# An antibody Fv on the helix-and-strand face of a NIPSNAP protein

The surface covered by this antibody Fv belongs to a bacterial NIPSNAP family protein, of which the sequence here may be one domain. Much of the site is helical, with acidic and basic side chains interspersed among alanines. Strands and a glutamate-bearing loop make up the rest.

Target sequence: MVRCRAAQHAARQRESPPGGEHTMIYELRIYDAEPGKLSGLNRRFNDHTMNLFARYGIKVVGFWENVDSEDGQLIYICEFADQDAMDVAWDAFRADPDWQAAKAASERDGELVANITSIVMTTTPYAPDQ

Starting Fv: VH: QVQLVQSGAEVKKPGASVKVSCKGSGYNLTPERIHWVRQAPGQRLEWIGEIKMKSGKAKYNQKFKGRVTLTVDISASTAYMELSSLRSEDTAVYYCAREGIEGSWHIWGQGTLVTVSS VL: DVVMTQSPLSLPVTPGEPASISCRSSQSLVNSRGGNFLNWYLQKPGQSPQLLIYGASYRKSGVPDRFSGSGSGTDFTLKISRVEAEDVGVYYCMQSFQLPYTFGQGTKVEIK

Co-folded model of the target and the binder:
């Protein structure tokens, strides 16, 4: 499992809670593809987005597709040290000209993504060791 | 698909406050960064501030000298802009706009006319 | 604040002819990775602004190919290769490089 941390943008400031268990935050991201666009969305992630995530320390726990969705959903989970780390990482990603070029190129014939859902989460105490 | 729907026009007297709402509709329940912009009659667009829907953290154009407050209600997918100590020069159409993943503002609300008359 | 200066402020055009709008910023809008934080919006009569170009040169999905953006640093240009009746409105450049974000004065494009 890969853990997402934004250490290169700011000094690490978080300490583990007293009593042992440290807490990261996680972001569940659900991309609803436009009709017929799931393959192009996956290609953009494979060819561009994953490298850009690495550039900004955006750690992905995993990628999945929803097997029951009509037009396709790409689902992934990122890990961050805290909300500020998440905000810094996404702001840097959003502003990257290589990303802007990749998005423009991949969307010449229409947008790939109809909707993005983002749910910020914390680990429950009963979660397995990871 | 995603729309931003703003509250209706308002008429206010100098010194009052106004609160404009901006509700996301369609499919996206997750807050994104919302920008607020105004346009006085015959004038250029002017950035008021931005708010991150998830954290409620806002940044402001200092031109408004603390007269503006941006807030969010995540459960309602709604952002608010409150402008206090209104002056006649605050008469403008106020817009909200949603930032896309490439940092551009591709979805805008329909605008809310605020008229301040003595 | 970064000052954005557009020229011309009024641009009457004949349908089918090209149009060109200049935008100059008081400081560079390029970041350390070479990205230009310059955007172009069109506000059609009675409508909210709509995004045309981001990153100085990238067309928003659905924007016709007759629109193109160019430039870097402090000097930017929006071109319409062949103006159509639906292109009338006020065009704004906006910098998103540093707070507060600022717009140009606008260029009113109209059919003469």
């Amino acid at each position: 499992m890969v853990r997402c941390r934004a250490a290169q943008h700011a000094a690490r400031q978080r300490e583990s809670p007293p009593g042992g268990e440290h807490t990261m935050i996680y972001e569940l991201r659900i991309y609803d593809a436009e009709p017929g666009k799931l393959s192009g969305l996956n290609r953009r992630f494979n060819d561009h987005t994953m490298n850009l995530f690495a550039r900004y320390g955006i750690k992905v726990v995993g990628f999945w597709e929803n097997v029951d969705s009509e037009d396709g959903q790409l689902i992934y989970i990122c890990e961050f040290a805290d909300q500020d780390a998440m905000d810094v990482a996404w702001d840097a990603f959003r502003a990257d000209p290589d990303w802007q070029a990749a998005k423009a190129a991949s969307e010449r014939d229409g947008e790939l993504v109809a909707n993005i859902t983002s749910i910020v989460m914390t680990t429950t105490p009963y979660a397995p060791d990871q | 698909q995603v729309q931003l729907v703003q509250s209706g026009a308002e008429v206010k007297k100098p010194g009052a406050s106004v609160k404009v709402s901006c509700k996301g509709s369609g499919y996206n329940l997750t807050p994104e960064r919302i920008h607020w912009v105004r346009q006085a009659p015959g004038q250029r667009l002017e950035w008021i501030g931005e708010i991150k829907m998830k954290s409620g953290k806002a940044k402001y154009n200092q031109k408004f000298k603390g007269r503006v407050t941006l807030t969010v209600d995540i459960s309602a997918s709604t952002a608010y802009m409150e402008l206090s100590s209104l002056r006649s020069e605050d008469t403008a159409v106020y817009y909200c706009a949603r930032e896309g993943i490439e940092g551009s503002w591709h979805i805008w609300g329909q605008g809310t006319l605020v008229t301040v008359s003595s | 604040d970064v000052v954005m200066t557009q020229s011309p402020l009024s641009l009457p055009v004949t349908p089918g002819e090209p149009a060109s709008i200049s935008c100059r910023s008081s400081q560079s809008l390029v970041n350390s990775r070479g990205g230009n934080f310059l955007n172009w919006y069109l506000q059609k009569p009675g409508q909210s602004p709509q995004l045309l170009i981001y990153g100085a040169s990238y067309r928003k999905s659905g924007v016709p190919d007759r629109f193109s953006g160019s430039g870097s640093g402090t000097d930017f240009t929006l071109k319409i290769s062949r103006v159509e009746a639906e292109d009338v409105g006020v065009y704004y450049c906006m910098q998103s490089f540093q707070l507060p974000y600022t717009f140009g004065q606008g260029t009113k494009v109209e059919i003469k």

The structures and changes in binding described here are all computed, and none has been checked by measurement. Numbering is sequential along each chain and follows no antibody scheme. Antibody residues are marked heavy or light, and all others belong to the target. Each variant is made from and compared with the working design, the best so far, which at first is the starting Fv.

## The helical face and the strand at Ser118

With light Gly34Ala in place, predicted binding falls sharply. This CDR-L1 glycine only grazes target Pro97, yet the alanine variant cannot be placed reliably on the target. The loop may need a backbone conformation that favors glycine, or may lack room for a methyl group. The glycine stays.

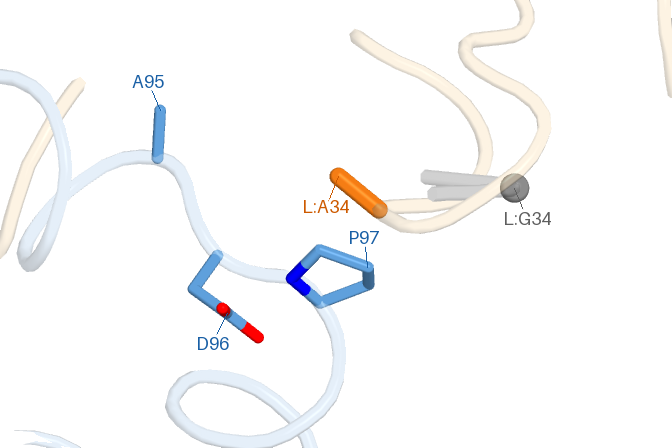
Light Gly34Ala is overlaid on the earlier pose near target Ala95, Asp96 and Pro97, with the old residue gray, the new one orange and the target's residues blue. In every panel, a dashed line is a polar contact in that particular model; the text goes by what most predictions agree on, which may be fewer bonds.

Were the binder to take on heavy Lys54Arg, the expected result would be an improvement in binding. The CDR-H2 lysine hydrogen-bonds to the backbone and side chain of target Ser118 and lies against both Ser118 and Val120. Arginine keeps the side-chain hydrogen bond and the Val120 contact. Its flat guanidinium group may suit the strand surface, but no new contact explains the gain. This variant becomes the working design.

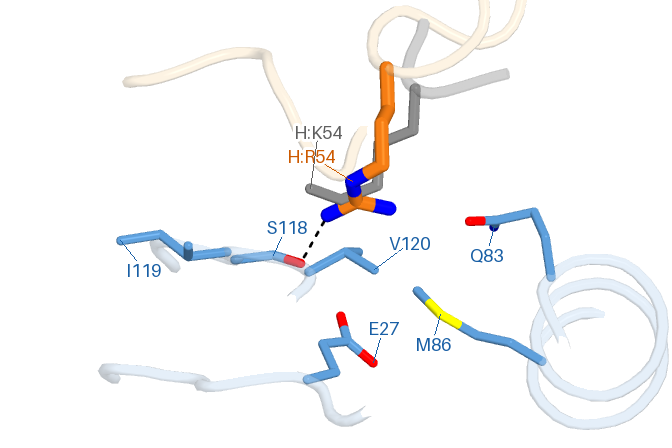
Heavy Lys54Arg is shown with target Glu27, Gln83, Ser118 and Val120.

Light Tyr54Asp is likely a large setback for predicted binding. The framework tyrosine rests against target Gln100, and with aspartate the model finds no dependable arrangement of the complex. A short, charged side chain probably cannot replace the broad surface that the ring offers the helix. Tyrosine is retained.

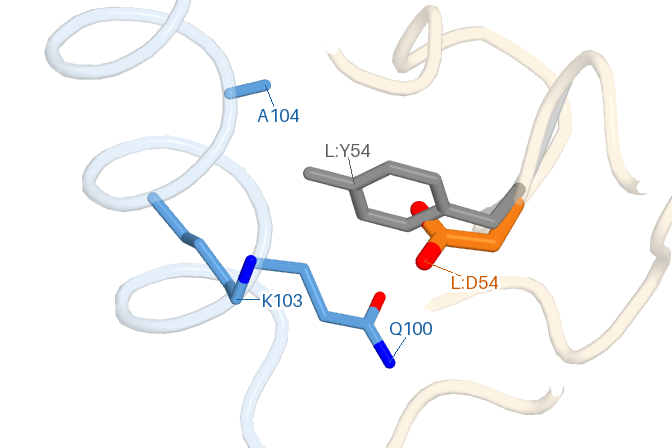
Light Tyr54Asp is shown with target Gln100, Lys103 and Ala104.

## The light chain around Pro97 and Ala104

For the light Arg33His variant, the interface is predicted to bind worse. The CDR-L1 arginine forms a salt bridge with target Asp96 and leans on Pro97 and Arg55, despite sharing the latter's charge. Histidine keeps only the Pro97 contact. Losing reach and charge seems to cost more than relieving the repulsion returns, and the mutation is dropped.

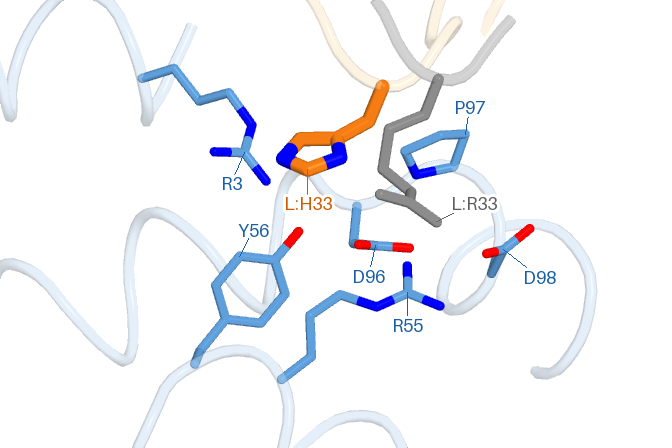
Light Arg33His is shown among target Arg55, Tyr56, Asp96 and Pro97.

Binding to the target after light Tyr58Phe is predicted to improve. Either ring at this CDR-L2 position covers target Gln100, Ala101 and Ala104, so the hydroxyl is unnecessary for those contacts. The alanine-rich patch plausibly prefers the less polar ring. Elsewhere, the backbone of heavy Gly100 gains a hydrogen bond to target Arg94. The phenylalanine is carried forward.

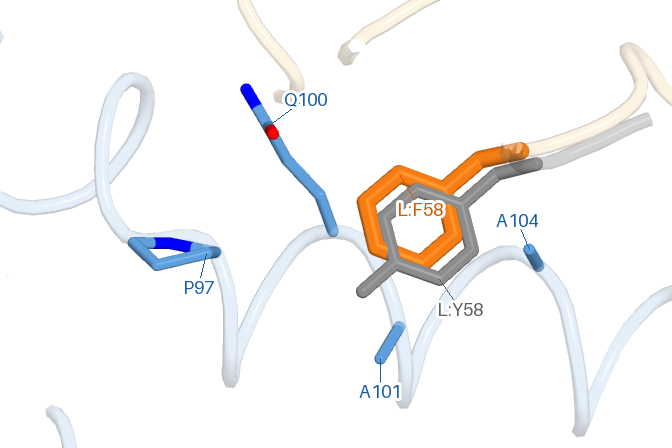
Light Tyr58Phe is shown beside target Pro97, Gln100, Ala101 and Ala104.

## The heavy chain around Asp91 and Arg94

With heavy Arg33Ala/Lys52Arg and light Arg33Gln in place, computed binding falls. Heavy Ala33 gives up the salt bridge to target Asp91. Heavy Lys52 pairs with Asp87 and Asp91, whereas arginine pairs only with Asp91 and brings its charge near target Arg94. Light Gln33 keeps a hydrogen bond to Tyr56 and settles against it, leaving Arg55.

Light Tyr54 also gains a hydrogen bond to the Ala104 backbone, while heavy Gly100 loses its bond to Arg94. Poorer pairing with the target's aspartates is a reasonable explanation, though no single mutation can be blamed. None is kept.

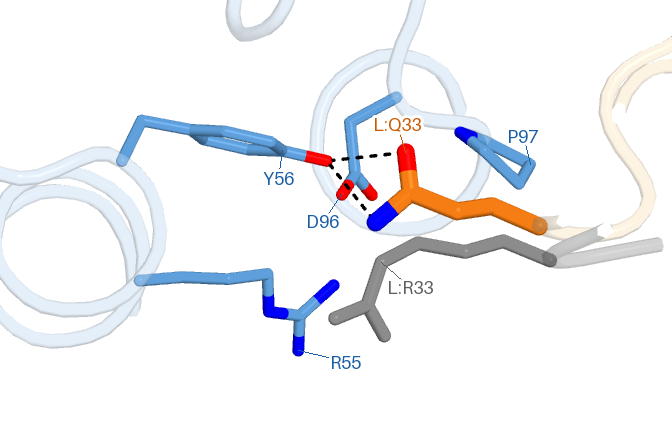
Light Arg33Gln is shown with target Arg55, Tyr56, Asp96 and Pro97.

Were the binder to take on heavy Ser104Pro, the modelled result would be a loss of binding. Neither residue holds a lasting contact with the target, but proline restricts the backbone and may reshape CDR-H3. The backbone hydrogen bond of heavy Ile101 moves from target Trp99 to Arg94, and heavy Glu102 picks up Tyr31 and Arg44. Meanwhile heavy Lys52 loses its salt bridge to Asp91, and heavy Gly100 its bond to Arg94. The serine stays.

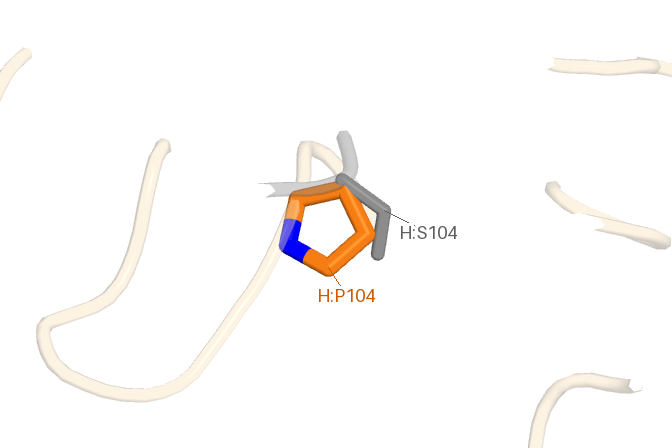
Heavy Ser104Pro is shown with no target residue near enough to draw.

Heavy Pro31Gly/Gly103Leu with light Arg59Leu is likely an improvement in predicted binding. Heavy Leu103 lies against target Lys103, where a leucine can meet the lysine's hydrocarbon stem, while the former glycine only brushes Arg94. Heavy Gly31 gives up the proline's backbone hydrogen bond to Arg94 and most of its contact with Ser118. Light position 59 skims Ala104 before and after.

Heavy Ile101 leaves Trp99, rests against Arg29 and bonds through its backbone to Arg94. Heavy Lys52 loses its bridge to Asp91, and heavy Glu99 comes near that like charge. The gain may reflect a resettled CDR-H3, but the mutations' shares cannot be separated. All three enter the working design.

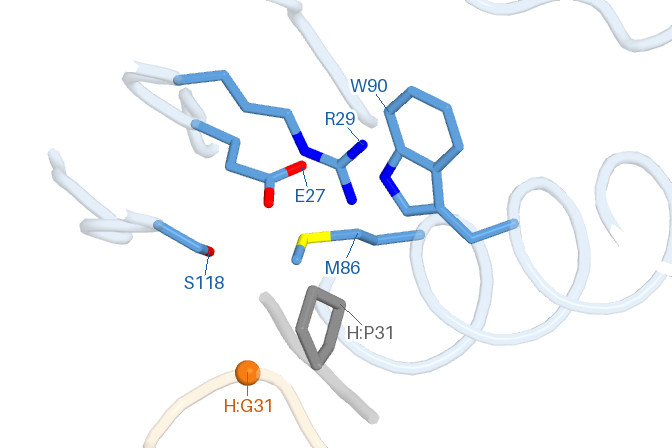
Heavy Pro31Gly is shown near target Arg29, Met86, Trp90 and Ser118.

## CDR-H3 and the neighboring loops

For the heavy Ile101Pro variant, the interface is predicted to bind about as before. Isoleucine touches target Arg29 and Ile116 and makes a backbone hydrogen bond to Arg94, whereas proline retains only Ile116. Heavy Arg54 also loses a bond that it makes to the Ser118 backbone in the working design. Closer contact between heavy Glu102 and target Lys103 may compensate. Isoleucine is retained.

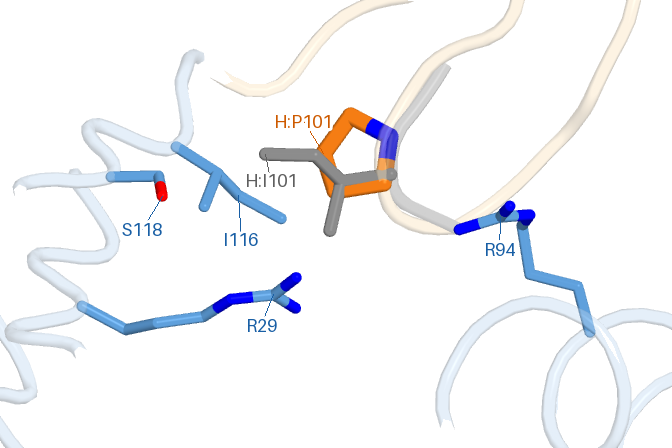
Heavy Ile101Pro is shown with target Arg29, Arg94, Ile116 and Ser118.

Binding after heavy Ser104Pro and light Phe58Tyr/Leu99Val is computed to be greatly reduced. The proline loses the serine's glancing contact with Arg94, light Tyr58 covers the same patch as phenylalanine, and light position 99 has no lasting contact either way. Heavy Ile101 leaves Ile116, and heavy Glu102 loses its backbone bond to target Trp99. In exchange, heavy Glu102 closes on Lys103 and light Arg33 pairs with Asp96. The decline fits the earlier single comparisons, which favor heavy Ser104 and light Phe58, while the valine's part is unknown. The variant is set aside.

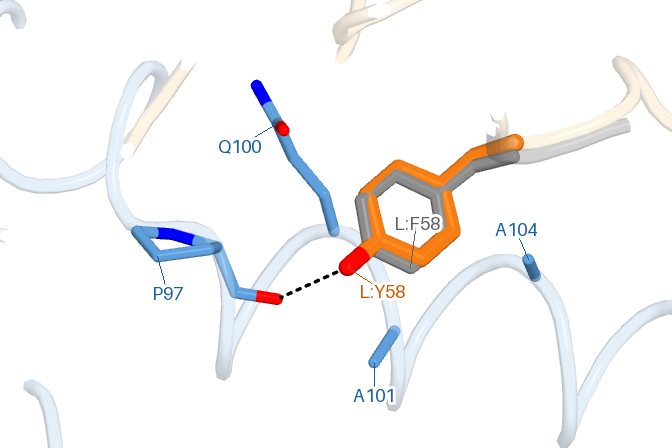
Light Phe58Tyr is shown beside target Pro97, Gln100, Ala101 and Ala104.

With heavy Gly26Thr/Arg54Met/Glu99Trp in place, predicted binding falls steeply. Methionine loses the arginine's hydrogen bonds to target Ser118 and scarcely reaches Val120. Tryptophan removes the glutamate's repulsion with Asp91 but also its salt bridge to Arg94, and finds no stable partner. Threonine loses the glycine's faint contact with Asn115. The missing polar interactions are the probable cause, and the working design is unchanged.

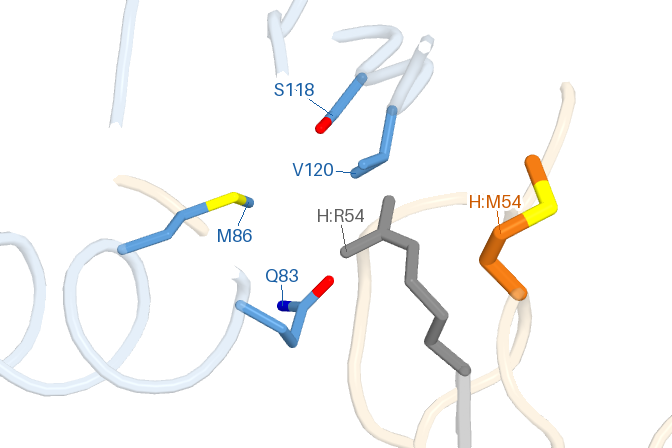
Heavy Arg54Met is shown with target Gln83, Met86, Ser118 and Val120.

## The charged patches at Glu111 and Asp91

Were the binder to take on light Ser61Asp, a large loss of binding would be expected. This CDR-L2 serine hydrogen-bonds to the backbone of target Glu107 and Glu111. Aspartate still touches both, but it lacks the hydroxyl donor and sets a negative charge beside their carboxylates. Trading hydrogen bonds for repulsion probably accounts for the result. The serine stays.

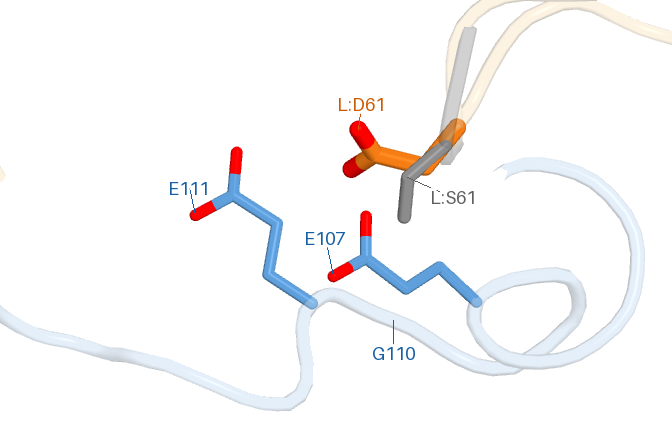
Light Ser61Asp is shown beside target Glu107, Gly110 and Glu111.

Heavy Arg33Lys/Glu99Asp with light Phe58Tyr is likely a setback for modelled binding. Both heavy mutations preserve charge, yet neither new residue engages the target steadily, so the salt bridges to Asp91 and Arg94 disappear along with the nearby repulsions. This suggests that reach and geometry matter as well as charge. Light Tyr58 keeps the ring's contacts but restores a hydroxyl disfavored earlier, and may share the cost. The mutations are dropped.

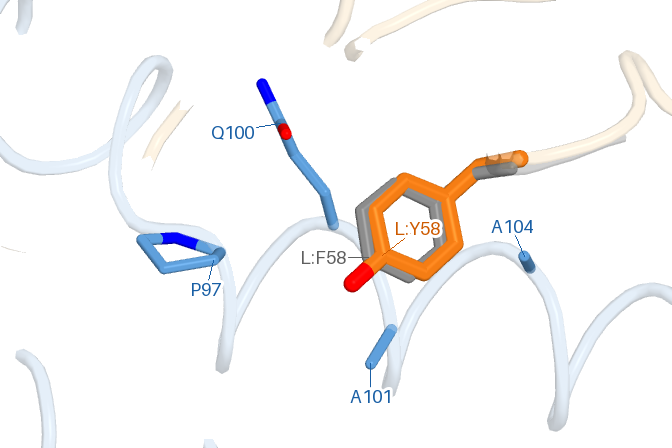
Light Phe58Tyr is shown against target Pro97, Gln100, Ala101 and Ala104.

For the light Lys60Arg variant, computed binding is about the same. Lysine forms a salt bridge with target Glu111, whereas arginine has no persistent partner, and heavy Ile101 also loses touch with Arg29. The bridge may contribute little, as is common for ion pairs exposed to water. The working design keeps lysine.

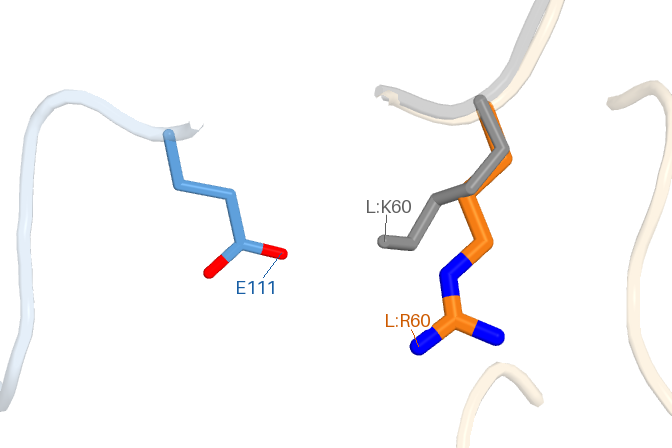
Light Lys60Arg is shown with target Glu111.

## Between the helix and Ile116

Binding after heavy Gly100Ser/Glu102Trp and light Tyr54His is predicted to be much reduced. In the working design, heavy Glu102 forms salt bridges with target Arg44 and Lys103, despite the nearby Glu107. It also fits against Trp99 and Ile116 and bonds to Trp99 through its backbone. Light Tyr54 rests on Gln100 and hydrogen-bonds to the backbone of Gln100 and Ala104, while heavy Gly100 just reaches Arg94.

The variant yields no trustworthy placement, so its contacts are unknown. A bulky neutral ring would seem ill suited to the glutamate's basic partners, but any of the mutations could contribute. None is adopted.

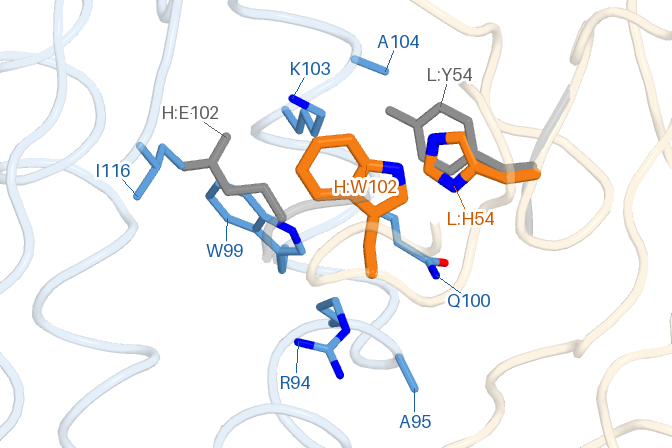
Heavy Glu102Trp and light Tyr54His are overlaid on the earlier pose near target Trp99, Gln100, Lys103, Ala104 and Ile116.

With heavy Glu99Leu/Ile101Leu and light Asn31Pro in place, modelled binding drops markedly. Heavy Leu99 cannot form the salt bridge to target Arg94. Heavy Leu101 loses the isoleucine's contacts with Arg29 and Ile116 and its backbone bond to Arg94, which it now merely brushes. Light Pro31 loses a marginal contact with Ala95. Heavy Glu102 gives up its bond to Trp99 and its bridge to Lys103, though it escapes Glu107, which light Ser61 now lies against. The pattern suggests a displaced CDR-H3, and the variant is discarded.

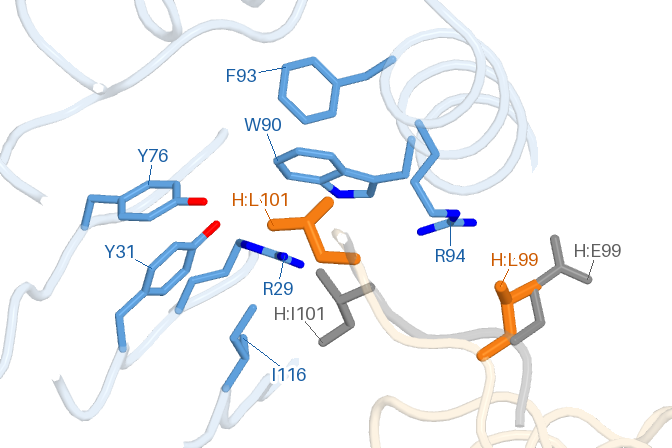
Heavy Glu99Leu/Ile101Leu is shown among target Arg29, Trp90, Phe93, Arg94 and Ile116.

## The interface as a whole

The best design carries heavy Pro31Gly/Lys54Arg/Gly103Leu and light Tyr58Phe/Arg59Leu. It is predicted to bind far better than the starting Fv, and its interface is modelled with confidence.

Final sequence: VH: QVQLVQSGAEVKKPGASVKVSCKGSGYNLTGERIHWVRQAPGQRLEWIGEIKMRSGKAKYNQKFKGRVTLTVDISASTAYMELSSLRSEDTAVYYCAREGIELSWHIWGQGTLVTVSS VL: DVVMTQSPLSLPVTPGEPASISCRSSQSLVNSRGGNFLNWYLQKPGQSPQLLIYGASFLKSGVPDRFSGSGSGTDFTLKISRVEAEDVGVYYCMQSFQLPYTFGQGTKVEIK

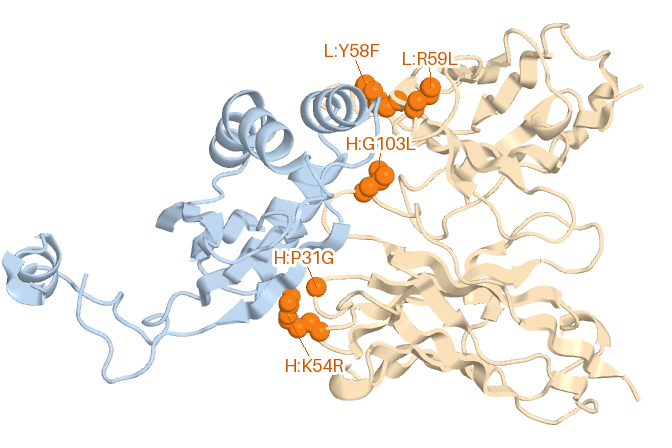
The final complex is shown with the target pale blue, the binder pale orange and the side chains that differ from the start as orange spheres.

On the heavy chain, the predictions favor long charged side chains that reach their target partners: heavy Arg33 to Asp91, heavy Lys52 to Asp87, heavy Glu99 to Arg94, and heavy Glu102 to Arg44 and Lys103. The evidence for these comes from contacts and combined mutations, whereas the preference for heavy Arg54 over lysine beside Ser118 is tested alone. Nonpolar contact comes from heavy Ile101 against Ile116, where proline is tolerated, and from heavy Leu103 against Lys103, which is favored only as part of a set with heavy Gly31 and light Leu59.

On the light chain, the predictions favor aromatic rings along the helix, with light Tyr54 offering a hydroxyl and light Phe58 a nonpolar face. They also favor the reach of light Arg33 and a small neutral hydrogen-bond donor, light Ser61, beside the target's glutamates. Light position 60 accepts lysine or arginine. The changes they disfavor are aspartate at light 54 or 61, alanine in place of light Gly34, proline at heavy 104, and combinations that shorten or neutralize the side chains paired with target Asp91 and Arg94.